The target is 7,8-dihydroneopterin aldolase, an enzyme of folate biosynthesis, from an unclassified member of the Flavobacteriales. The sequence used here may cover only one domain of the protein.

Target sequence: MGKIIVRDITTYAYHGCLPSEKKIGGIYKTTLWIQGDFSESEIEDDLNKTIDYEEVSEIVVSEMNKSSDLIENVGRRIIEKMMVNFPNIKKLKVKVVKIKPPINADVPQVEYIIKKKR

The binder is a nanobody (VHH) of 125 residues, numbered sequentially along the chain rather than by an antibody scheme.

Starting binder sequence: DVQLVESGGGLVNPGGSLRLSCAASGRLFKYSAMGWFRQAPGKEREFVVAIGSNGNTHDAVSLEGRFTISRDNAKNTVYLQINSLRPEDTAVYYCASPEILGPPATPEEELYAYWGQGTLVTVSS

The predicted pose of the binder on its target:
Amino acid sequence: MGKIIVRDITTYAYHGCLPSEKKIGGIYKTTLWIQGDFSESEIEDDLNKTIDYEEVSEIVVSEMNKSSDLIENVGRRIIEKMMVNFPNIKKLKVKVVKIKPPINADVPQVEYIIKKKR
Amino acid sequence: DVQLVESGGGLVNPGGSLRLSCAASGRLFKYSAMGWFRQAPGKEREFVVAIGSNGNTHDAVSLEGRFTISRDNAKNTVYLQINSLRPEDTAVYYCASPEILGPPATPEEELYAYWGQGTLVTVSS
Repeated sequence: MGKIIVRDITTYAYHGCLPSEKKIGGIYKTTLWIQGDFSESEIEDDLNKTIDYEEVSEIVVSEMNKSSDLIENVGRRIIEKMMVNFPNIKKLKVKVVKIKPPINADVPQVEYIIKKKR
Repeated sequence: DVQLVESGGGLVNPGGSLRLSCAASGRLFKYSAMGWFRQAPGKEREFVVAIGSNGNTHDAVSLEGRFTISRDNAKNTVYLQINSLRPEDTAVYYCASPEILGPPATPEEELYAYWGQGTLVTVSS
């Protein structure tokens, strides 16, 4: 069983509970760890037997374009959409990183990690 | 990579109008910001107008609203409508896009990573 990692899909998005977060937005990074049986694509060199990275990026960007109060909500939307769109995924981990959250503390980023298996 | 191709340039009379098109590659176009810049002979490239992924626009104040940007996400195309053309509008017009997806319209040229080859607009004097 192989693993594909799509690292640091970087988007500008408008998540958060604060009005400033919804109006001004910020930078978010999403990483996916995708595990499944890719043996056919390894042998046949066939895109239809593996994960199309452009499709993965589109799912992430599409869900990030939908404002949420919590990064947990957007993380869940991403992992659920991935599991529906790619039936050959056996295990999936998604990390959503919010860069420079607007809190009164020196916190450079907040991360949410969610996992799902079939 | 994103590829951008401008079209619609040409020779026009003062006071006329022209519509430029910018065809973009890729299925992530609707999440991109797009901008128009121009470079007149012997001058530095300058910002004209931009549109964000959310549809917000940002215009260069000096152009007095004569330049209107719009987008058609179904056709992967951005348009620049130029009205009340003046001889000083003679320039090569470029469309451009930042690398990051999702941002609002921005006038900051250094944030634009992908550039078309440009289309020439000549306004007769």

The site spans a target strand that includes T10, T11 and Y12, and a neighboring helix that runs through E54, E58, V61 and N65. In the starting design, the binder's CDR1 meets the helix through R27, L28 and Y31. Its CDR3 lies along the strand, where I100, L101, P103 and P104 all contact target Y12.

All structures and outcomes here are computed predictions, and none has been checked by experiment. Each mutant is made from the baseline, meaning the best design so far, and is compared with it. Substitutions always refer to the binder.

With R27Y in CDR1, the target is predicted to be engaged less well than by the baseline. The original arginine rests against target E54 and forms a salt bridge with E58. The tyrosine mutant cannot be placed on the target with confidence, so its contacts are unknown. A bulky, rigid ring may be hard to accommodate at this acidic end of the helix. R27 stays.

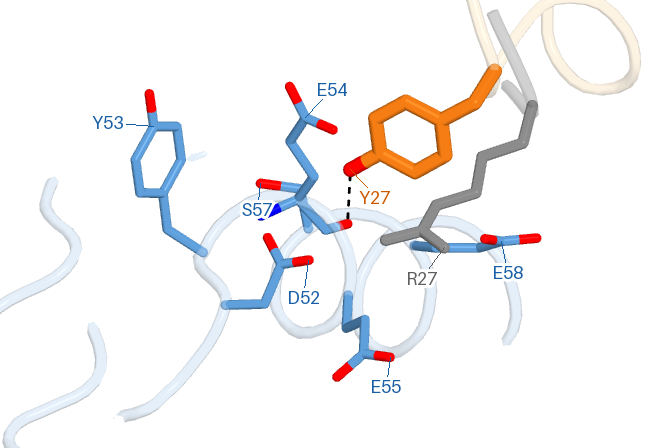
R27Y near target D52, E54 and E58, with the old side chain in gray, the new one in orange and target residues in blue. Each close-up shows one of several predicted models, with close polar atoms joined by dashes; only those that persist from model to model count as bonds in the text.

Y31H, also in CDR1, gives a predicted loss of affinity. The tyrosine lies across target V61, S62 and N65, while the histidine mutant has no reliable bound arrangement. Histidine is smaller and more polar, and plausibly covers this stretch of helix less well. The baseline keeps Y31.

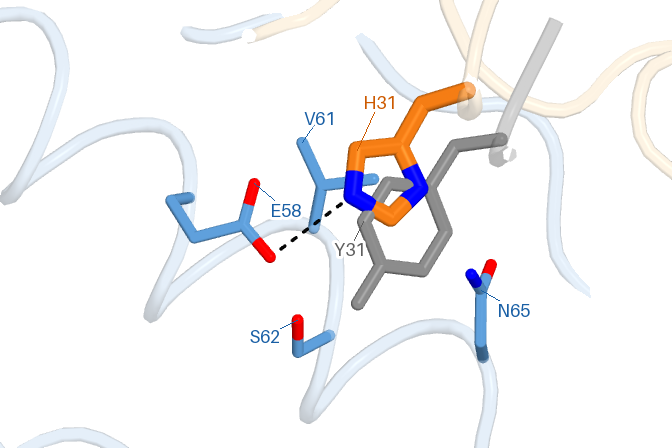
Y31H beside target E58, V61, S62 and N65.

The P103I mutant, changed in CDR3, is predicted to bind more tightly than the baseline. Isoleucine packs against target Y12, as the proline does, but there are also shifts in CDR1. Binder R27 gains a backbone hydrogen bond to target E54, L28 reaches S57, and Y31 trades its contact with N65 for one with E58. A branched hydrophobic side chain may fit the Y12 ring better, or removing proline's backbone constraint may let the whole binder settle differently. P103I is carried forward.

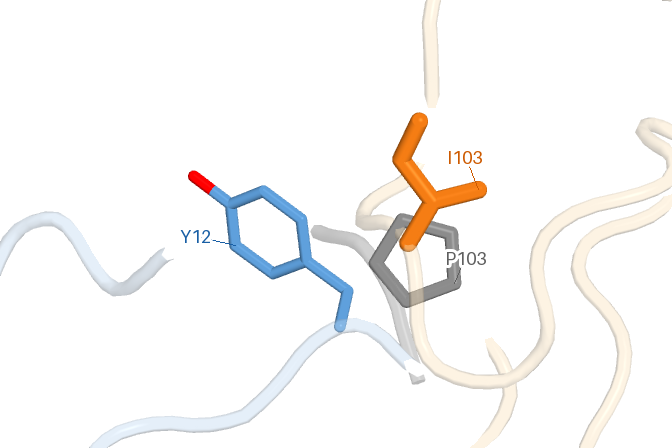
P103I next to target Y12.

With G102L in CDR3, the modelled binder engages the target better than the baseline does. Glycine has no side chain and only grazes target Y12. Leucine contacts Y12 along with V61, M64 and N65 on the helix, while binder Y31 loses touch with S62. The gain probably comes from filling a largely hydrophobic space between strand and helix that glycine leaves empty. G102L joins P103I in the baseline.

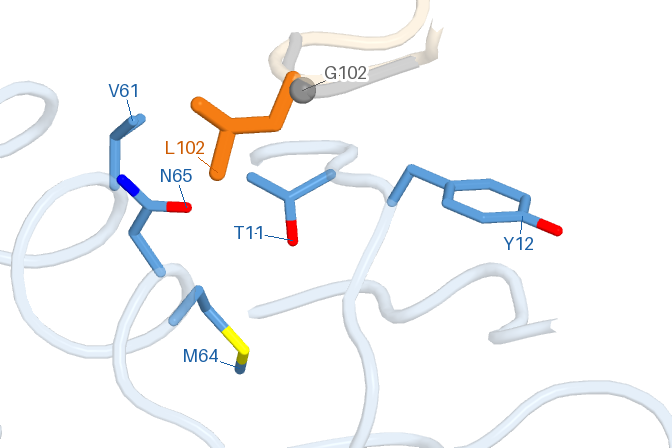
G102L among target Y12, V61, M64 and N65.

For R27K, predicted affinity is about level with the baseline. In the current baseline, the arginine forms salt bridges with target D52 and E58, packs against E54 and makes a backbone hydrogen bond to it. Lysine preserves everything except the bridge to E58, which suggests that this particular ion pair adds little. With no clear gain, R27 is retained.

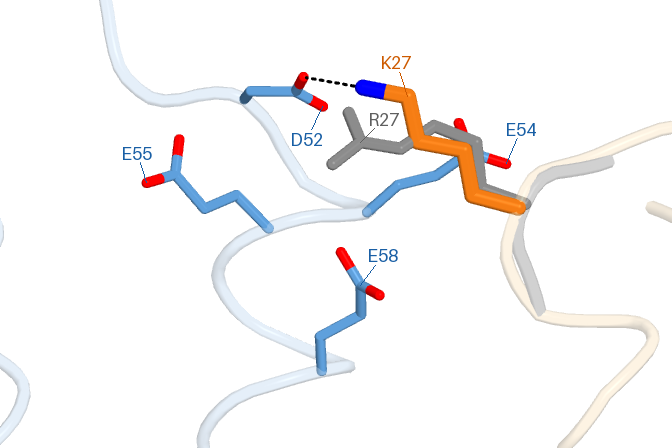
R27K near target D52, E54 and E58.

The Y31E mutant is expected to bind far less tightly than the baseline. The tyrosine now sits against target E58 and V61, and replacing it with glutamate leaves no dependable model of the complex. The substitution removes an aromatic surface and would put a negative charge near E58, both likely drawbacks. Together with the histidine result, this points to a preference for a large, uncharged ring. Y31 stays.

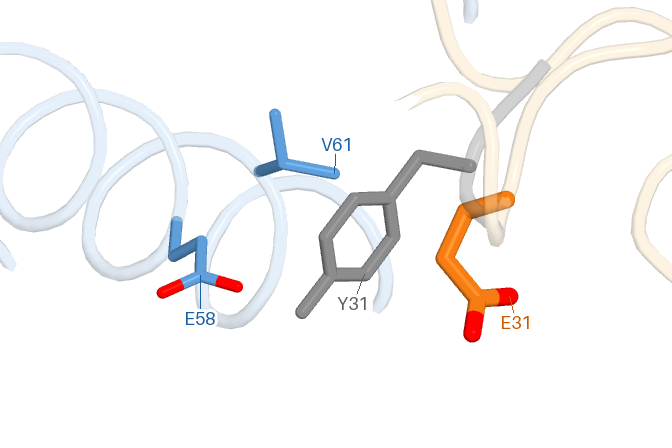
Y31E, superimposed on the baseline's pose, beside target E58 and V61.

With P104F in CDR3, predicted engagement of the target is much worse than for the baseline. The proline packs against target Y12. Phenylalanine could in principle stack on a tyrosine, yet the mutant finds no convincing position on the target. The larger ring may not fit, or the loop may depend on proline to hold its shape. The substitution is dropped.

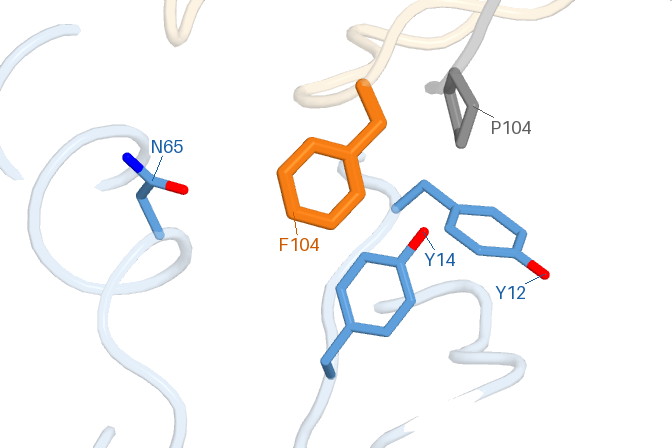
P104F near target Y12, Y14 and N65.

L28R, in CDR1, leads to a loss in predicted affinity. Leucine lies against target S57 and E58, whereas arginine makes no consistent contact, despite the acidic residues nearby. Binder R27 also loses its salt bridge with E58, and L101 loses its contact with V61. The leucine seems to help seat the binder on the helix in a way that a long, charged side chain does not. L28 is kept.

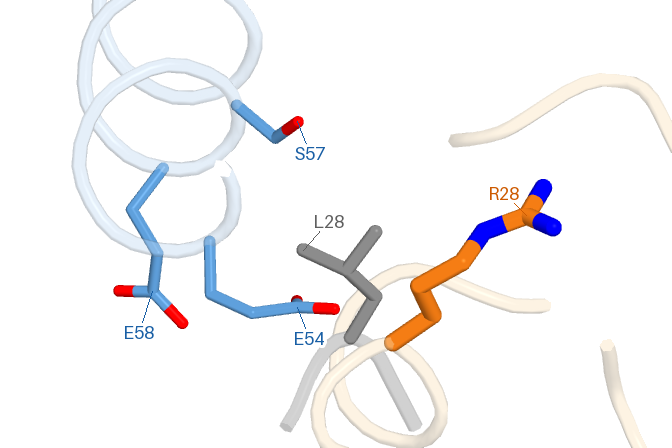
L28R beside target E54, S57 and E58.

The modelled complex with the P104E mutant is far weaker than that with the baseline. Proline's contact with target Y12 is again at stake, and again the binder's placement becomes uncertain. Since a flexible acid fares badly just as an aromatic ring does, the loss of proline is a likelier cause than the chemistry of either replacement. P104 remains.

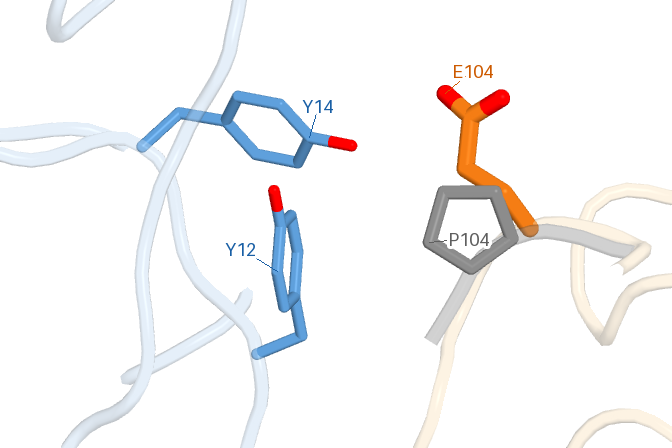
P104E, overlaid on the baseline's pose, near target Y12 and Y14.

With L101Y in CDR3, the target is predicted to be engaged better than by the baseline. The leucine touches target V61, and its backbone hydrogen-bonds to the backbone of T10 and Y12, much as neighboring strands pair in a sheet. Tyrosine keeps all of this and also packs against I9 and T11. Its longer, flat side chain appears to cover more of the surface between strand and helix without disturbing the pairing. L101Y is added to the baseline, alongside G102L and P103I.

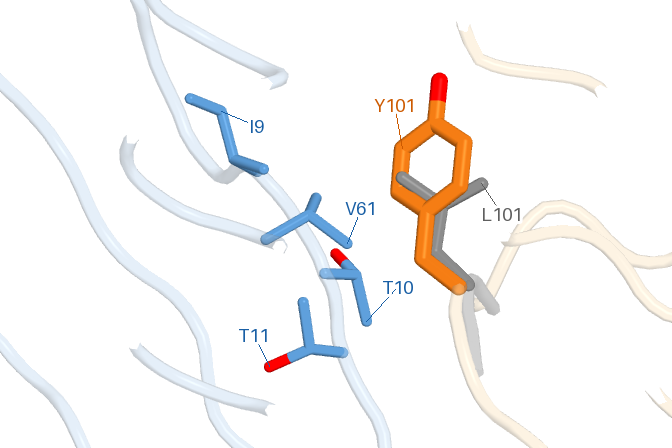
L101Y among target I9, T10, T11 and V61.

E99D, in CDR3, leaves predicted affinity roughly unchanged. Glutamate and aspartate both make only glancing contact with target T10. Shortening a side chain at the rim of the interface while keeping its charge would be expected to matter little. The baseline keeps E99.

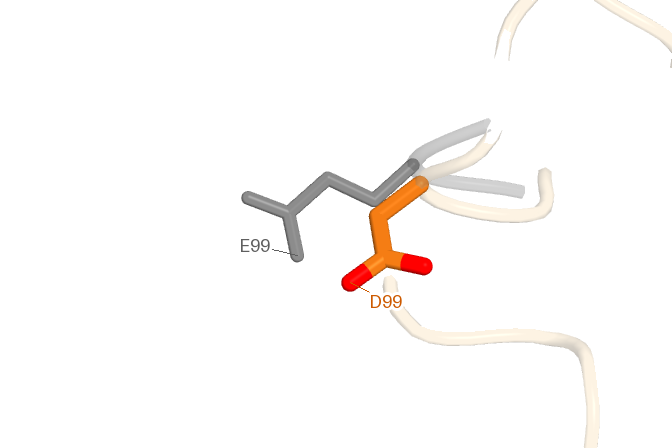
E99D, with no target residue near enough to be shown.

The L102F mutant is predicted to bind much less tightly than the baseline. In the current baseline, leucine packs against target V61, M64 and N65. Phenylalanine keeps V61 and N65 but loses M64. In CDR1, binder L28 also loses its contact with target S57, and K30 loses a salt bridge that it makes with E58 in the baseline. The ring is probably too broad and rigid for the space that leucine fills. L102 stays.

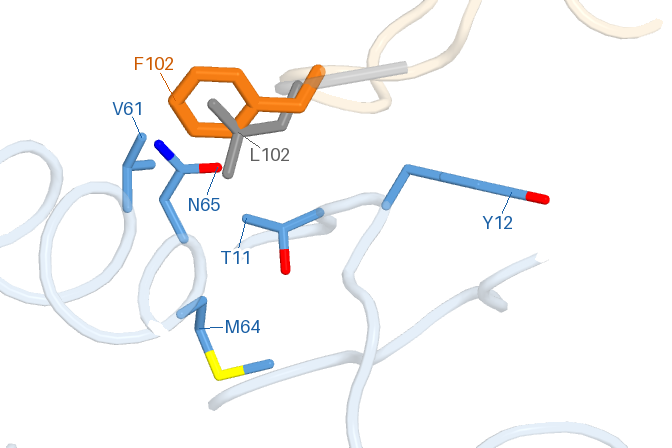
L102F among target Y12, V61, M64 and N65.

With R27N, the computed engagement of the target is about as good as the baseline's. Asparagine still packs against target E54 but gives up arginine's salt bridges with D52 and E58. Positive charge therefore seems dispensable here, perhaps because exposed ion pairs gain little over contact with water. This also makes the ring's bulk or shape a better explanation for the R27Y result than the missing charge. R27 is retained.

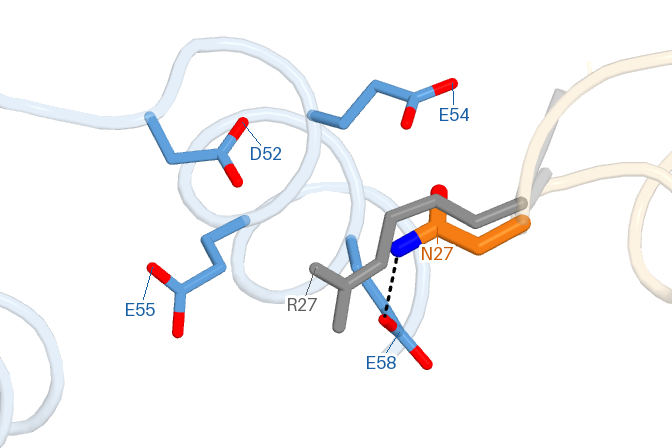
R27N near target D52, E54 and E58.

L102Y brings a large loss of predicted affinity. Like phenylalanine, tyrosine touches target V61 and N65 but misses the contact that leucine makes with M64. The shared outcome suggests that this space suits an aliphatic side chain, and that hydrophobic bulk alone is not enough. The substitution is not kept.

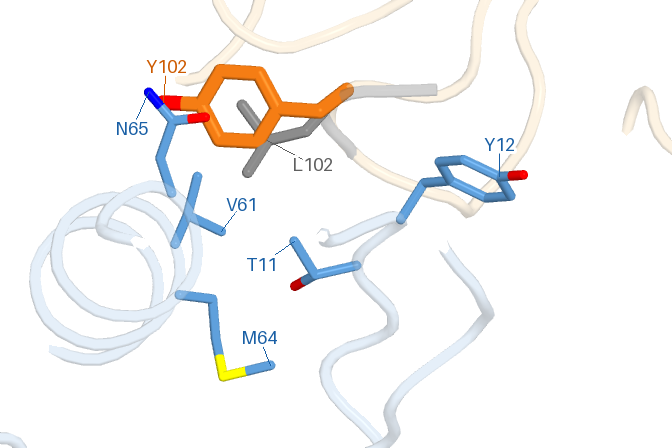
L102Y among target Y12, V61, M64 and N65.

The P104M mutant is modelled as binding far less tightly than the baseline. Methionine is hydrophobic and flexible enough to adapt to target Y12, the proline's partner, but no trustworthy complex emerges. Aromatic, acidic and aliphatic replacements all fare badly, which supports a role for proline in shaping CDR3. P104 stays.

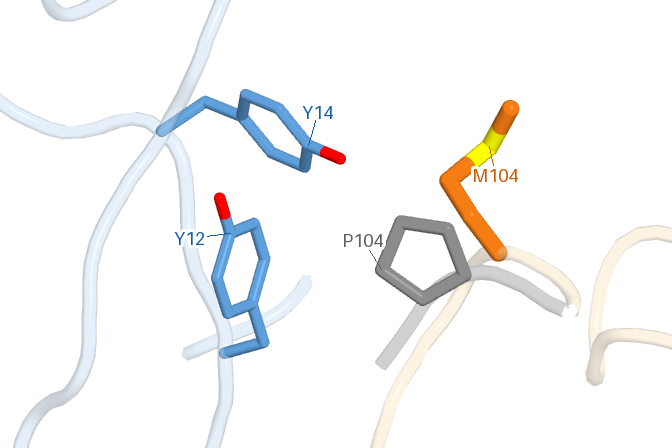
P104M, placed on the baseline's pose, near target Y12 and Y14.

With Y101N, the target is predicted to be engaged less well than by the baseline. Asparagine preserves the backbone hydrogen bonds with target T10 and Y12 and the contact with V61, but loses tyrosine's packing against I9 and T11. Elsewhere, binder L102 regains contact with target Y12, while Y31 no longer packs against E58. Leucine, tyrosine and asparagine all support the backbone pairing, so tyrosine's advantage probably lies in the extra surface it covers. Y101 is kept.

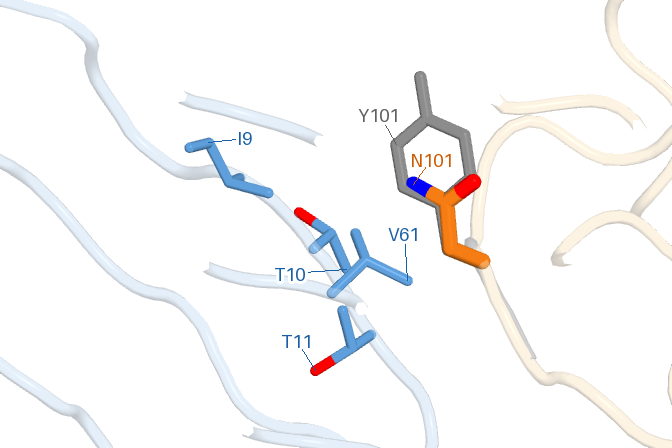
Y101N among target I9, T10, T11 and V61.

The best design overall carries L101Y, G102L and P103I, all in CDR3. It is predicted to bind far better than the starting design, although confidence in its modelled interface is only moderate.

Final binder sequence: DVQLVESGGGLVNPGGSLRLSCAASGRLFKYSAMGWFRQAPGKEREFVVAIGSNGNTHDAVSLEGRFTISRDNAKNTVYLQINSLRPEDTAVYYCASPEIYLIPATPEEELYAYWGQGTLVTVSS

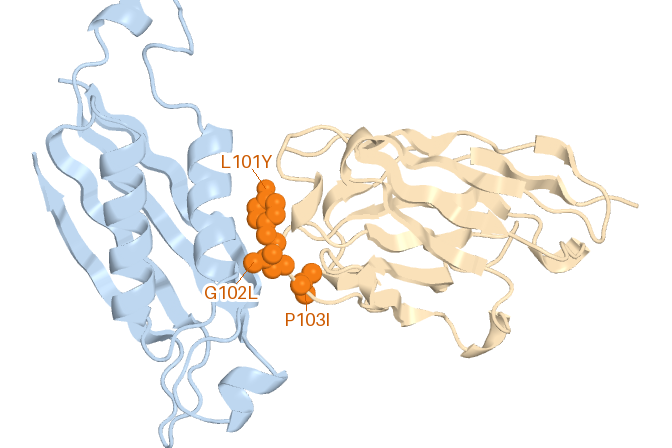
The whole final complex, with the target in pale blue, the binder in pale orange and the side chains that differ from the start as orange spheres.

For this target, the predictions favor a CDR3 that pairs its backbone with the strand at T10 and Y12 and fills the space toward the helix with well-fitted hydrophobic side chains. Binder position 101 does best with tyrosine, which reaches target I9, T11 and V61. Position 102 favors leucine against V61, M64 and N65. Isoleucine at 103 and proline at 104 pack against Y12. I100 also lies along the strand, though it is untested.

On the helix, the predictions favor keeping binder L28 against target S57 and E58, and Y31 against E58 and V61. Position 27 accepts arginine, lysine or asparagine, so its salt bridges appear optional, and position 99 takes either acid. The changes to avoid are aromatic rings at 27 and 102, arginine at 28, histidine or glutamate at 31, a small polar side chain at 101, and replacing the proline at 104.